A nanobody against a 2'-5' RNA ligase superfamily protein from Nakamurella

A proline is the landmark of this site on the target, a 2'-5' RNA ligase superfamily protein from Nakamurella. It ends a loop, just ahead of a strand that begins with glycine, aspartate and arginine. The binder is a nanobody (VHH). All structures and binding effects here are computed, so they are plausible estimates and not measurements.

Target sequence: MPRLVVVLPLDPLPLGAGWHLNDWPLHVTVAPTFVIDAELPTVVGAVEPVMRSVPAFTVTAGPDEGFGRSGAIPVSLLEPSPILAGLHRALLGAIIGIGGVFDDPEYTGNHYRPHITMTKAARVHPGDRLHLRQATLVDMEPVGAERLRHVVRSWTLV

Starting nanobody: QVQLVESGGGLVQAGGSLRLSCAASESISSFDRMGWFRQAPGPEREFVATIFWDDGKTYYRNSVKGRFTISRDNAKNTVYLQMNNMKPEDTAVYYCAAKKRPGRFIYSSIDYWGQGTQVTVSS

Folding the sequences together gives this model.
């Protein structure tokens, strides 16, 4: 069963782009990792109408925060964005509606905390204005390889 | 070319205060924002504070919130960093930075840097 995520990269990615799990480009997760017993066209068919309803938009980075059990995962929180919150909820509804199961459902909906995870190579700083203009559906285990990530579909936000 | 000139650095005891100034040599009224970075011995410059030039909105790194205040004087093309209740970990070279266009406030996207002013906080 495919494991998928929907993210908004800070810099647009080509279709078929791939990376190791430690080399994520900076991004905002809008639908966290879910598992589904369906073919890719079924997932795309559910997600695409949501993506086509969303314009390109700007978010602002807020304070730094520590995520995870010990607070060891450094993130930059985002200031509230009605567009981002609406996108998240619409994607949840579409994915659940086709039988998707989220790995960590307790961090969705009212508990969604939009953020950008810092990497050793890159981060954003408080106040950064970030123009989000692409959504991507990412395969978290392409060909069963759980250390690889692969863009399987993208949408330009207009 | 815009030049940024920092002043106000020096030696201060822990718990003390300093005020840094950064004057731009030309008008920057159309710029996105200005801010401060600092560099202790060793790694890269770290973000300290920023102020948006148009609306005066301010943002800070967590460790300086409530102790440091960034402000501006539009008529003088100058930003200030008021640093109160200073700690030894605030010891660094402080760099003024200015960015022309919206986006990330990072080293590679900063259009103008000052030459830096040393701040030393003794225990």
């Amino acid at each position: 069963m495919p494991r998928l995520v929907v993210v908004l990269p800070l810099d647009p990615l080509p279709l078929g782009a791939g990376w190791h799990l430690n080399d994520w480009p900076l991004h905002v997760t809008v639908a966290p990792t879910f598992v589904i017993d369906a073919e890719l066209p079924t997932v795309v068919g559910a997600v695409e109408p949501v993506m086509r309803s969303v314009p390109a938009f700007t978010v602002t980075a807020g304070p730094d925060e520590g995520f995870g059990r010990s607070g060891a995962i450094p993130v930059s929180l985002l200031e509230p964005s009605p567009i981002l919150a609406g996108l998240h909820r619409a994607l949840l509804g579409a994915i659940i509606g086709i039988g998707g199961v989220f790995d960590d459902p307790e961090y969705t909906g009212n508990h969604y905390r939009p953020h950008i995870t810092m990497t050793k190579a890159a981060r954003v700083h408080p106040g950064d204005r970030l123009h989000l203009r692409q959504a991507t559906l990412v395969d978290m285990e392409p060909v069963g390889a759980e250390r690889l990530r692969h863009v399987v579909r993208s949408w330009t936000l207009v | 070319q815009v030049q940024l000139v920092e002043s106000g650095g020096g030696l201060v005891q822990a718990g003390g205060s300093l005020r840094l100034s950064c004057a731009a040599s030309e008008s920057i009224s159309s710029f996105d924002r200005m801010g401060w970075f600092r560099q202790a011995p060793g790694p890269e410059r770290e973000f300290v504070a920023t102020i948006f030039w148009d609306d005066g909105k301010t943002y800070y790194r967590n460790s300086v919130k409530g102790r440091f205040t960034i402000s501006r004087d539009n008529a003088k093309n100058t930003v200030y960093l008021q640093m109160n209740n200073m700690k030894p970990e605030d010891t660094a070279v402080y760099y003024c930075a200015a960015k022309k266009r919206p986006g990330r406030f990072i080293y590679s996207s900063i259009d103008y840097w000052g030459q830096g002013t040393q701040v030393t906080v003794s225990s």

Numbering is sequential along each chain and follows no antibody scheme. The proline is target P126, and the binder's F47 and Y59 rest against it. In the starting model, binder F52 lies over target G127 and R129, binder R33 pairs with target D128, and binder K57 pairs with target E79. Each variant is built on the baseline, the best design so far, and compared with it.

1. F105R, in CDR3, is predicted to destabilize the complex greatly. Binder F105 hydrogen-bonds to target D128 through its backbone, whereas the arginine variant has no reliably modelled binding position. Arginine offers the same backbone groups, so that bond alone does not explain the result. The phenyl ring may help to shape the loop.

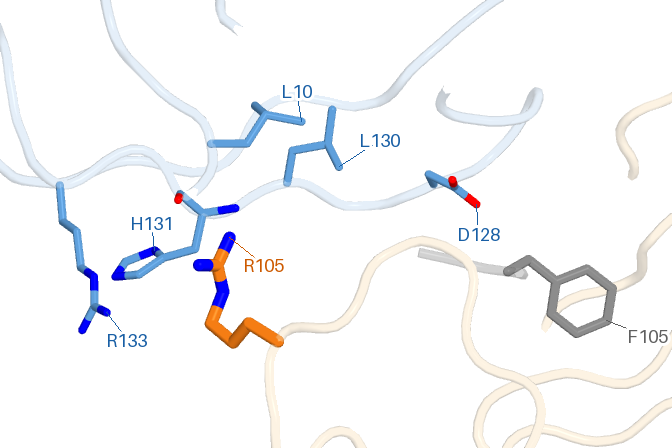
F105R overlaid on the earlier pose near target D128, L130 and H131, with the old side chain gray, the new one orange and target residues blue. Dashes in these pictures mark polar contacts in a single prediction; a bond that most other predictions lack is treated as absent in the text.

2. F52W, in CDR2, is predicted to stabilize the complex. Tryptophan keeps the packing against target G127 and R129 and adds a hydrogen bond to the G127 backbone. The indole NH, a donor that phenylalanine lacks, probably suits this stretch of main chain. Binder R33 also gains a bond to that backbone, while binder K57 loses its salt bridge to target E79. This variant becomes the baseline.

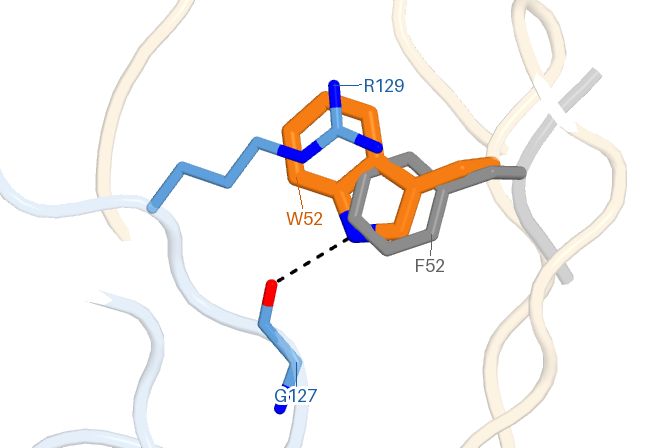
F52W with target G127 and R129.

3. With T50Y, in CDR2, the prediction is a much less stable complex. Binder T50 only grazes target P126, and with tyrosine there the nanobody cannot be placed with confidence. A light contact need not mean spare room: a large ring may crowd the proline or the neighbouring binder side chains.

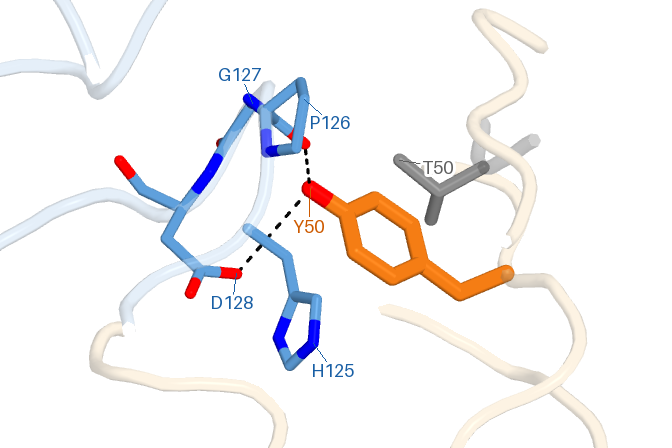
T50Y beside target H125, P126, G127 and D128.

4. Y59N, also in CDR2, is expected to destabilize the complex severely. Binder Y59 lies against target T60, E79, P126 and G127 and hydrogen-bonds to E79. The variant yields no dependable arrangement. Asparagine can form hydrogen bonds, but it is probably too short to reach the glutamate and too small to cover the same surface.

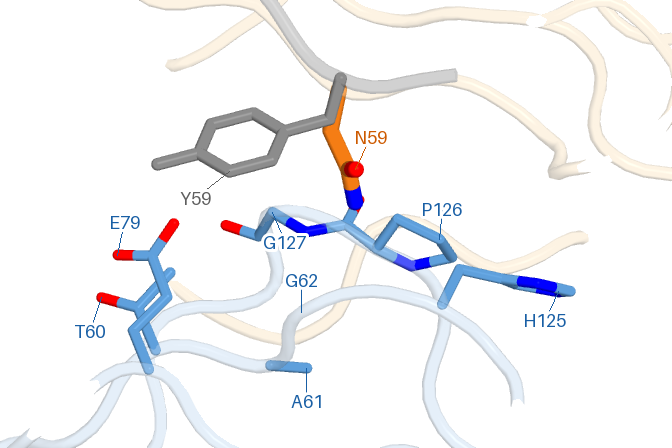
Y59N superimposed on the earlier pose, with target T60, E79, P126 and G127.

5. The CDR3 substitution Y107E is predicted to stabilize the complex. Neither tyrosine nor glutamate makes a lasting contact with the target, but binder R104 gains a hydrogen bond to the backbone of target R123. The effect may be indirect, through the way CDR3 settles. The baseline now carries F52W+Y107E.

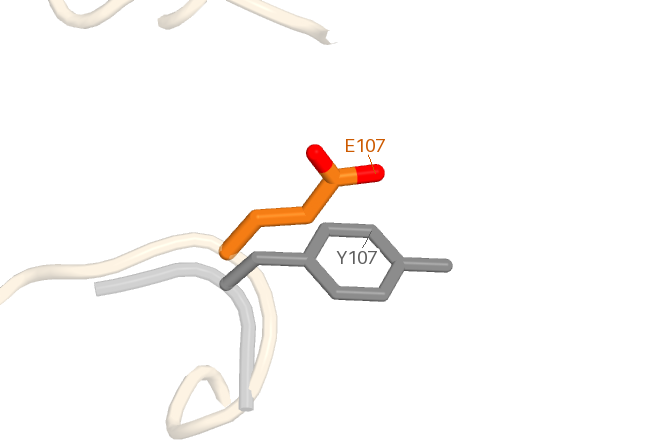
Y107E, with no target residue near enough to be drawn.

6. D55W+I106G, spanning CDR2 and CDR3, brings a large predicted destabilization. Binder D55 forms a salt bridge with target R129, whereas tryptophan finds no steady partner. Binder I106 leans on target H125, which glycine scarcely reaches. Binder R104 also shifts, giving up target R123 and V124 for packing on L10 and a salt bridge to D11. The lost charge pair, the lost packing or a looser loop could each contribute, and this variant cannot separate them.

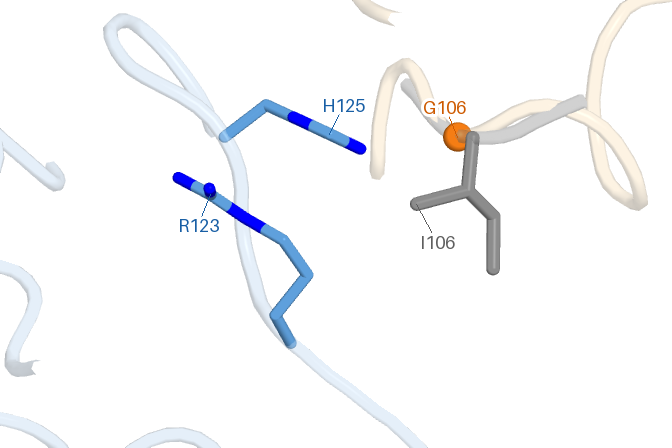
I106G with target R123 and H125.

7. R33K, in CDR1, is predicted to destabilize the complex sharply. Binder R33 lies against target D128, forms a salt bridge with it and hydrogen-bonds to the backbone of target G127. Lysine keeps the charge, yet gives no trustworthy bound model. The position seems to need the reach of arginine and its flat guanidinium group, which can engage a carboxylate and a backbone carbonyl together.

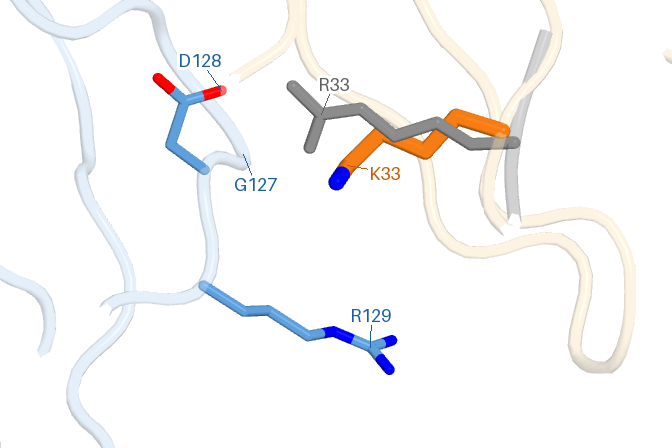
R33K set on the earlier pose, with target G127, D128 and R129.

8. For T50F, the computed complex is far less stable. The threonine's glancing contact with target P126 gives way to an uncertain placement of the binder. Since phenylalanine and tyrosine fare alike here, their shared bulk is a likelier cause than the tyrosine hydroxyl.

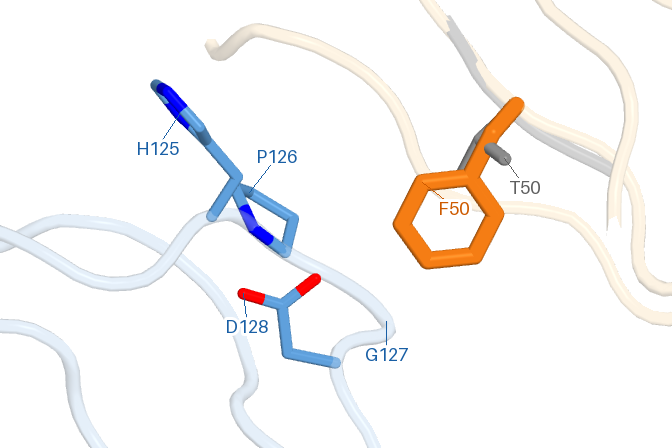
T50F overlaid on the earlier pose, beside target H125 through D128.

9. R104N, in CDR3, is predicted to cost the complex much of its stability. Binder R104 runs along target V124 and D128 and hydrogen-bonds to the backbone of target R123. No convincing binding mode emerges with asparagine. This short, neutral side chain presumably cannot both cover that surface and reach the loop backbone.

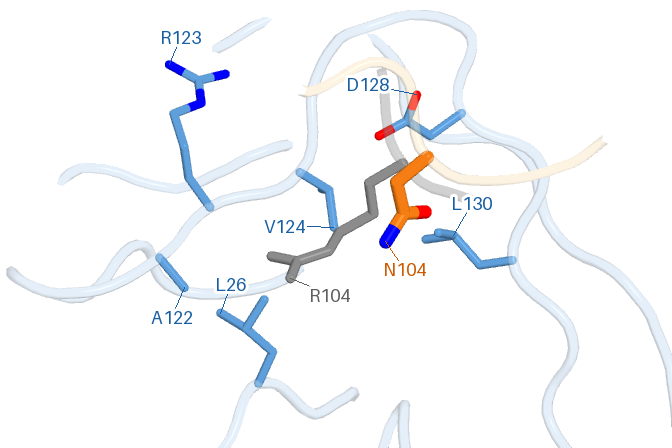
R104N with target residues including R123, V124 and D128.

10. Y59F is predicted to destabilize the complex strongly. Phenylalanine retains the ring that covers target T60, P126 and G127, but lacks the hydroxyl needed to bond with target E79, and the binder's position becomes uncertain. Because nothing else changes, the comparison suggests that this polar contact is central to the tyrosine's role.

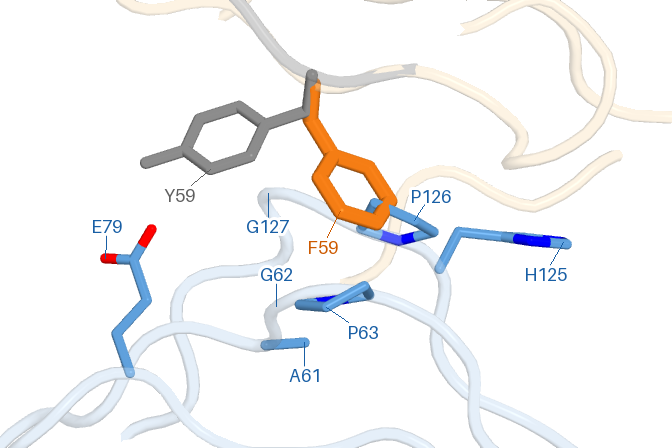
Y59F placed on the earlier pose, with target E79, P126 and G127.

11. Y59K leads to a steep fall in the predicted stability of the complex. Lysine could in principle pair with target E79, the tyrosine's hydrogen-bond partner, but no well-defined complex results. A flexible, charged chain is apparently a poor replacement for a rigid ring that lies over target P126 and G127 while holding a donor in place.

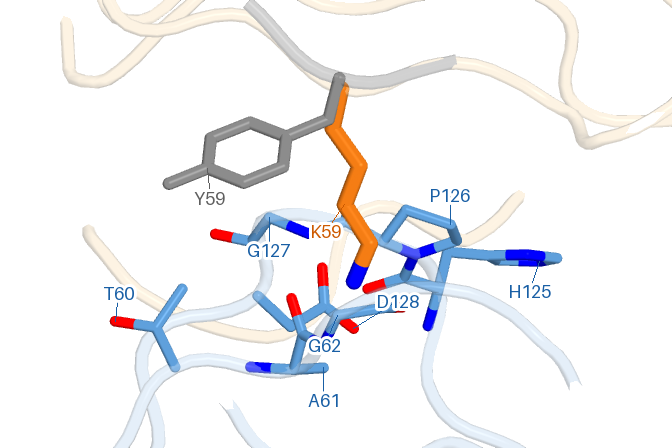
Y59K superimposed on the earlier pose, near target T60, P126 and G127.

12. D55R is expected to destabilize the complex by a wide margin. It removes the binder carboxylate that pairs with target R129, and the nanobody no longer has a credible modelled position. Loss of that attraction is a likely cause, perhaps compounded by repulsion between the arginines. This reading also fits D55W+I106G, which loses the same salt bridge.

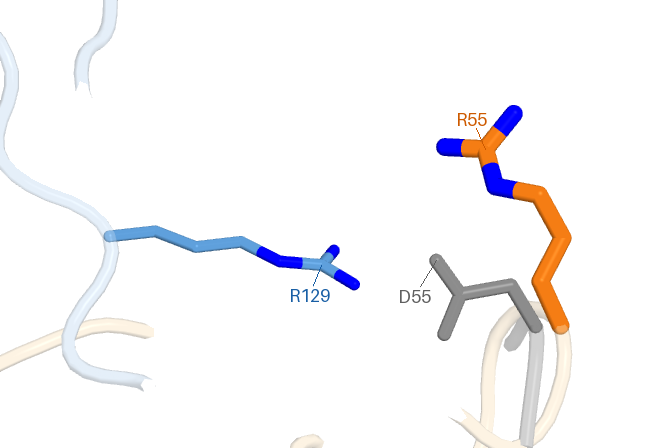
D55R set on the earlier pose, with target R129.

13. R33T+D54G, in CDR1 and CDR2, is predicted to destabilize the complex heavily. Binder T33 hydrogen-bonds to target R129 in place of the arginine's hold on target G127 and D128, and G54 lacks the aspartate's salt bridge to R129. The interface rearranges: binder D32 and G103 engage target R129, and binder W52 meets target T60. Meanwhile binder F47 leaves target P126, W52 loses its bond to target G127, and D55 loses its salt bridge. The new contacts apparently do not compensate, though neither substitution can be blamed alone.

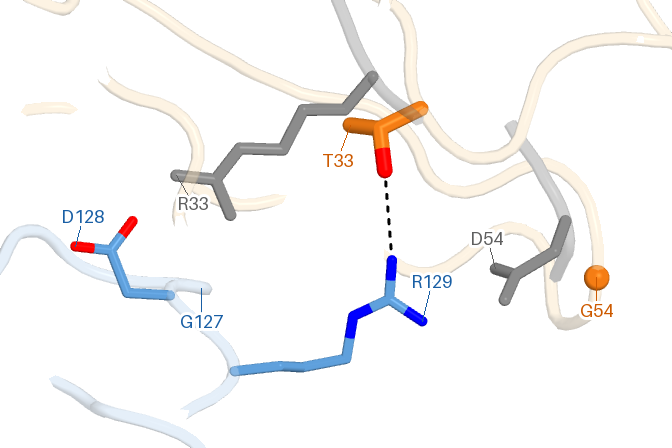
R33T+D54G with target G127, D128 and R129.

14. D32L+W53L, again in CDR1 and CDR2, is predicted to stabilize the complex. Neither position touches the target consistently, before or after. Binder R33 gains a hydrogen bond to the backbone of target P126, while binder Y59 stops packing against target E79 but keeps its hydrogen bond there. The leucines may adjust how their interface neighbours sit, although their separate contributions are unknown. Both join the baseline.

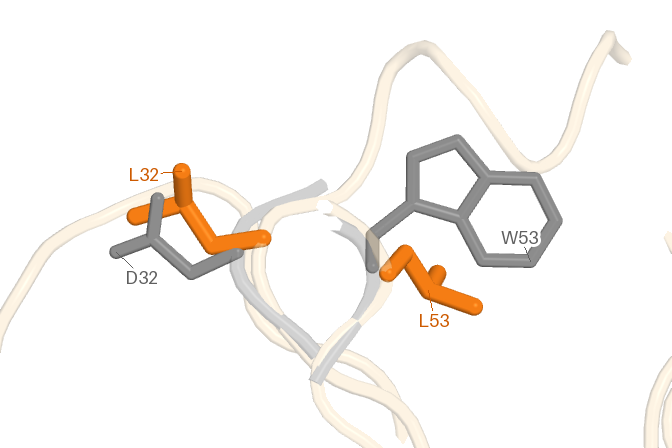
D32L+W53L, with no target residue close enough to appear.

15. With Y59V, the modelled complex is greatly destabilized. The baseline tyrosine covers target T60, P126 and G127 and bonds to target E79, whereas the valine variant cannot be positioned reliably. Valine has neither the broad ring nor the hydroxyl, so hydrophobic character alone appears insufficient.

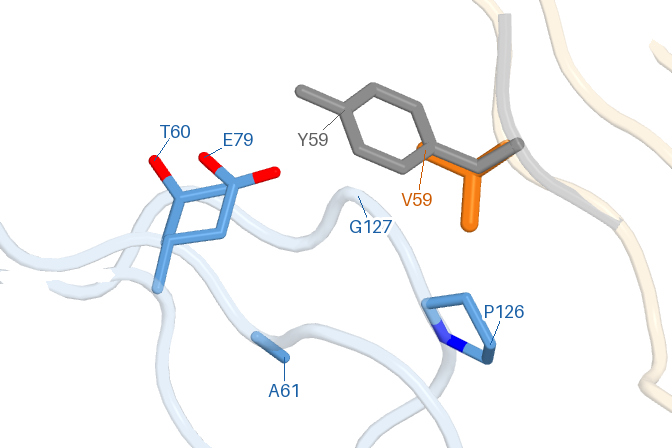
Y59V overlaid on the earlier pose, with target T60, E79, P126 and G127.

16. W52V is predicted to leave the complex far less stable. Binder W52 bonds to the backbone of target G127 and rests against target R129, while valine loses the bond and merely brushes the arginine. Binder R33 picks up a bond to the G127 backbone and binder I106 meets target H125, but binder R104 leaves target L26. The small aliphatic side chain probably supplies too little surface, and it has no donor.

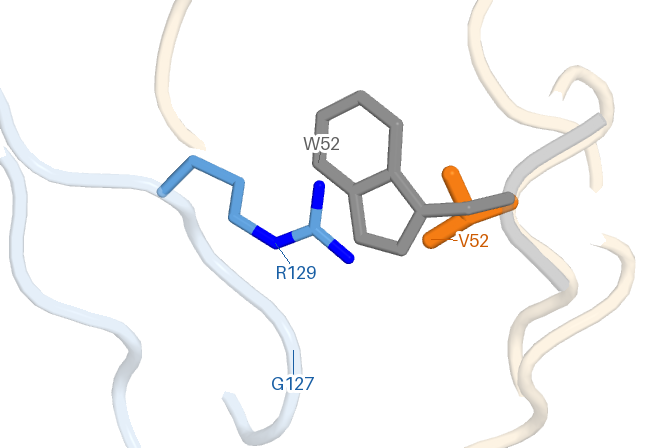
W52V with target G127 and R129.

The best design is variant 14, which carries D32L+F52W+W53L+Y107E and is predicted to form a far more stable complex than the starting nanobody.

Final sequence: QVQLVESGGGLVQAGGSLRLSCAASESISSFLRMGWFRQAPGPEREFVATIWLDDGKTYYRNSVKGRFTISRDNAKNTVYLQMNNMKPEDTAVYYCAAKKRPGRFIESSIDYWGQGTQVTVSS

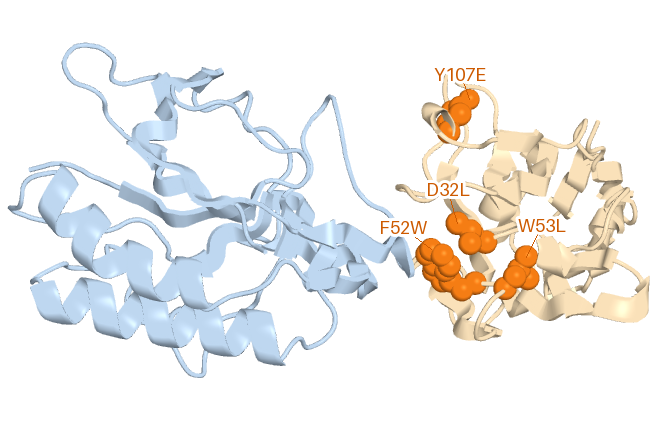
The whole final complex, with the target pale blue, the binder pale orange and the side chains that differ from the start as orange spheres.

The predictions favor a binder that surrounds target H125 through R129, bonding to the backbone and matching the charges. In the confidently modelled final interface, binder R33 pairs with target D128 and bonds to the P126 backbone, a role that lysine does not appear to fill. Binder position 52 is best served by tryptophan, with its broad ring and donor for target G127. Position 59 favors tyrosine over every replacement tried, probably because it combines packing over target P126 with a hydroxyl for target E79.

Around this core, the predictions favor acidic binder residues at 54 and 55 facing target R129, although only position 55 is tested alone. They also favor arginine at binder position 104, reaching the backbone of target R123, and phenylalanine at 105. Framework F47 covers target H125 and P126, and framework N62 bonds to the backbone of target D64, but neither is varied. Binder positions 32, 53 and 107 have no steady target contact and offer room for indirect gains.

The changes to avoid, on these predictions, are an aromatic ring at binder position 50, arginine at 55 or 105, and any replacement at 33, 52, 59 or 104 that sacrifices reach, packing surface or a well-placed hydrogen-bond donor.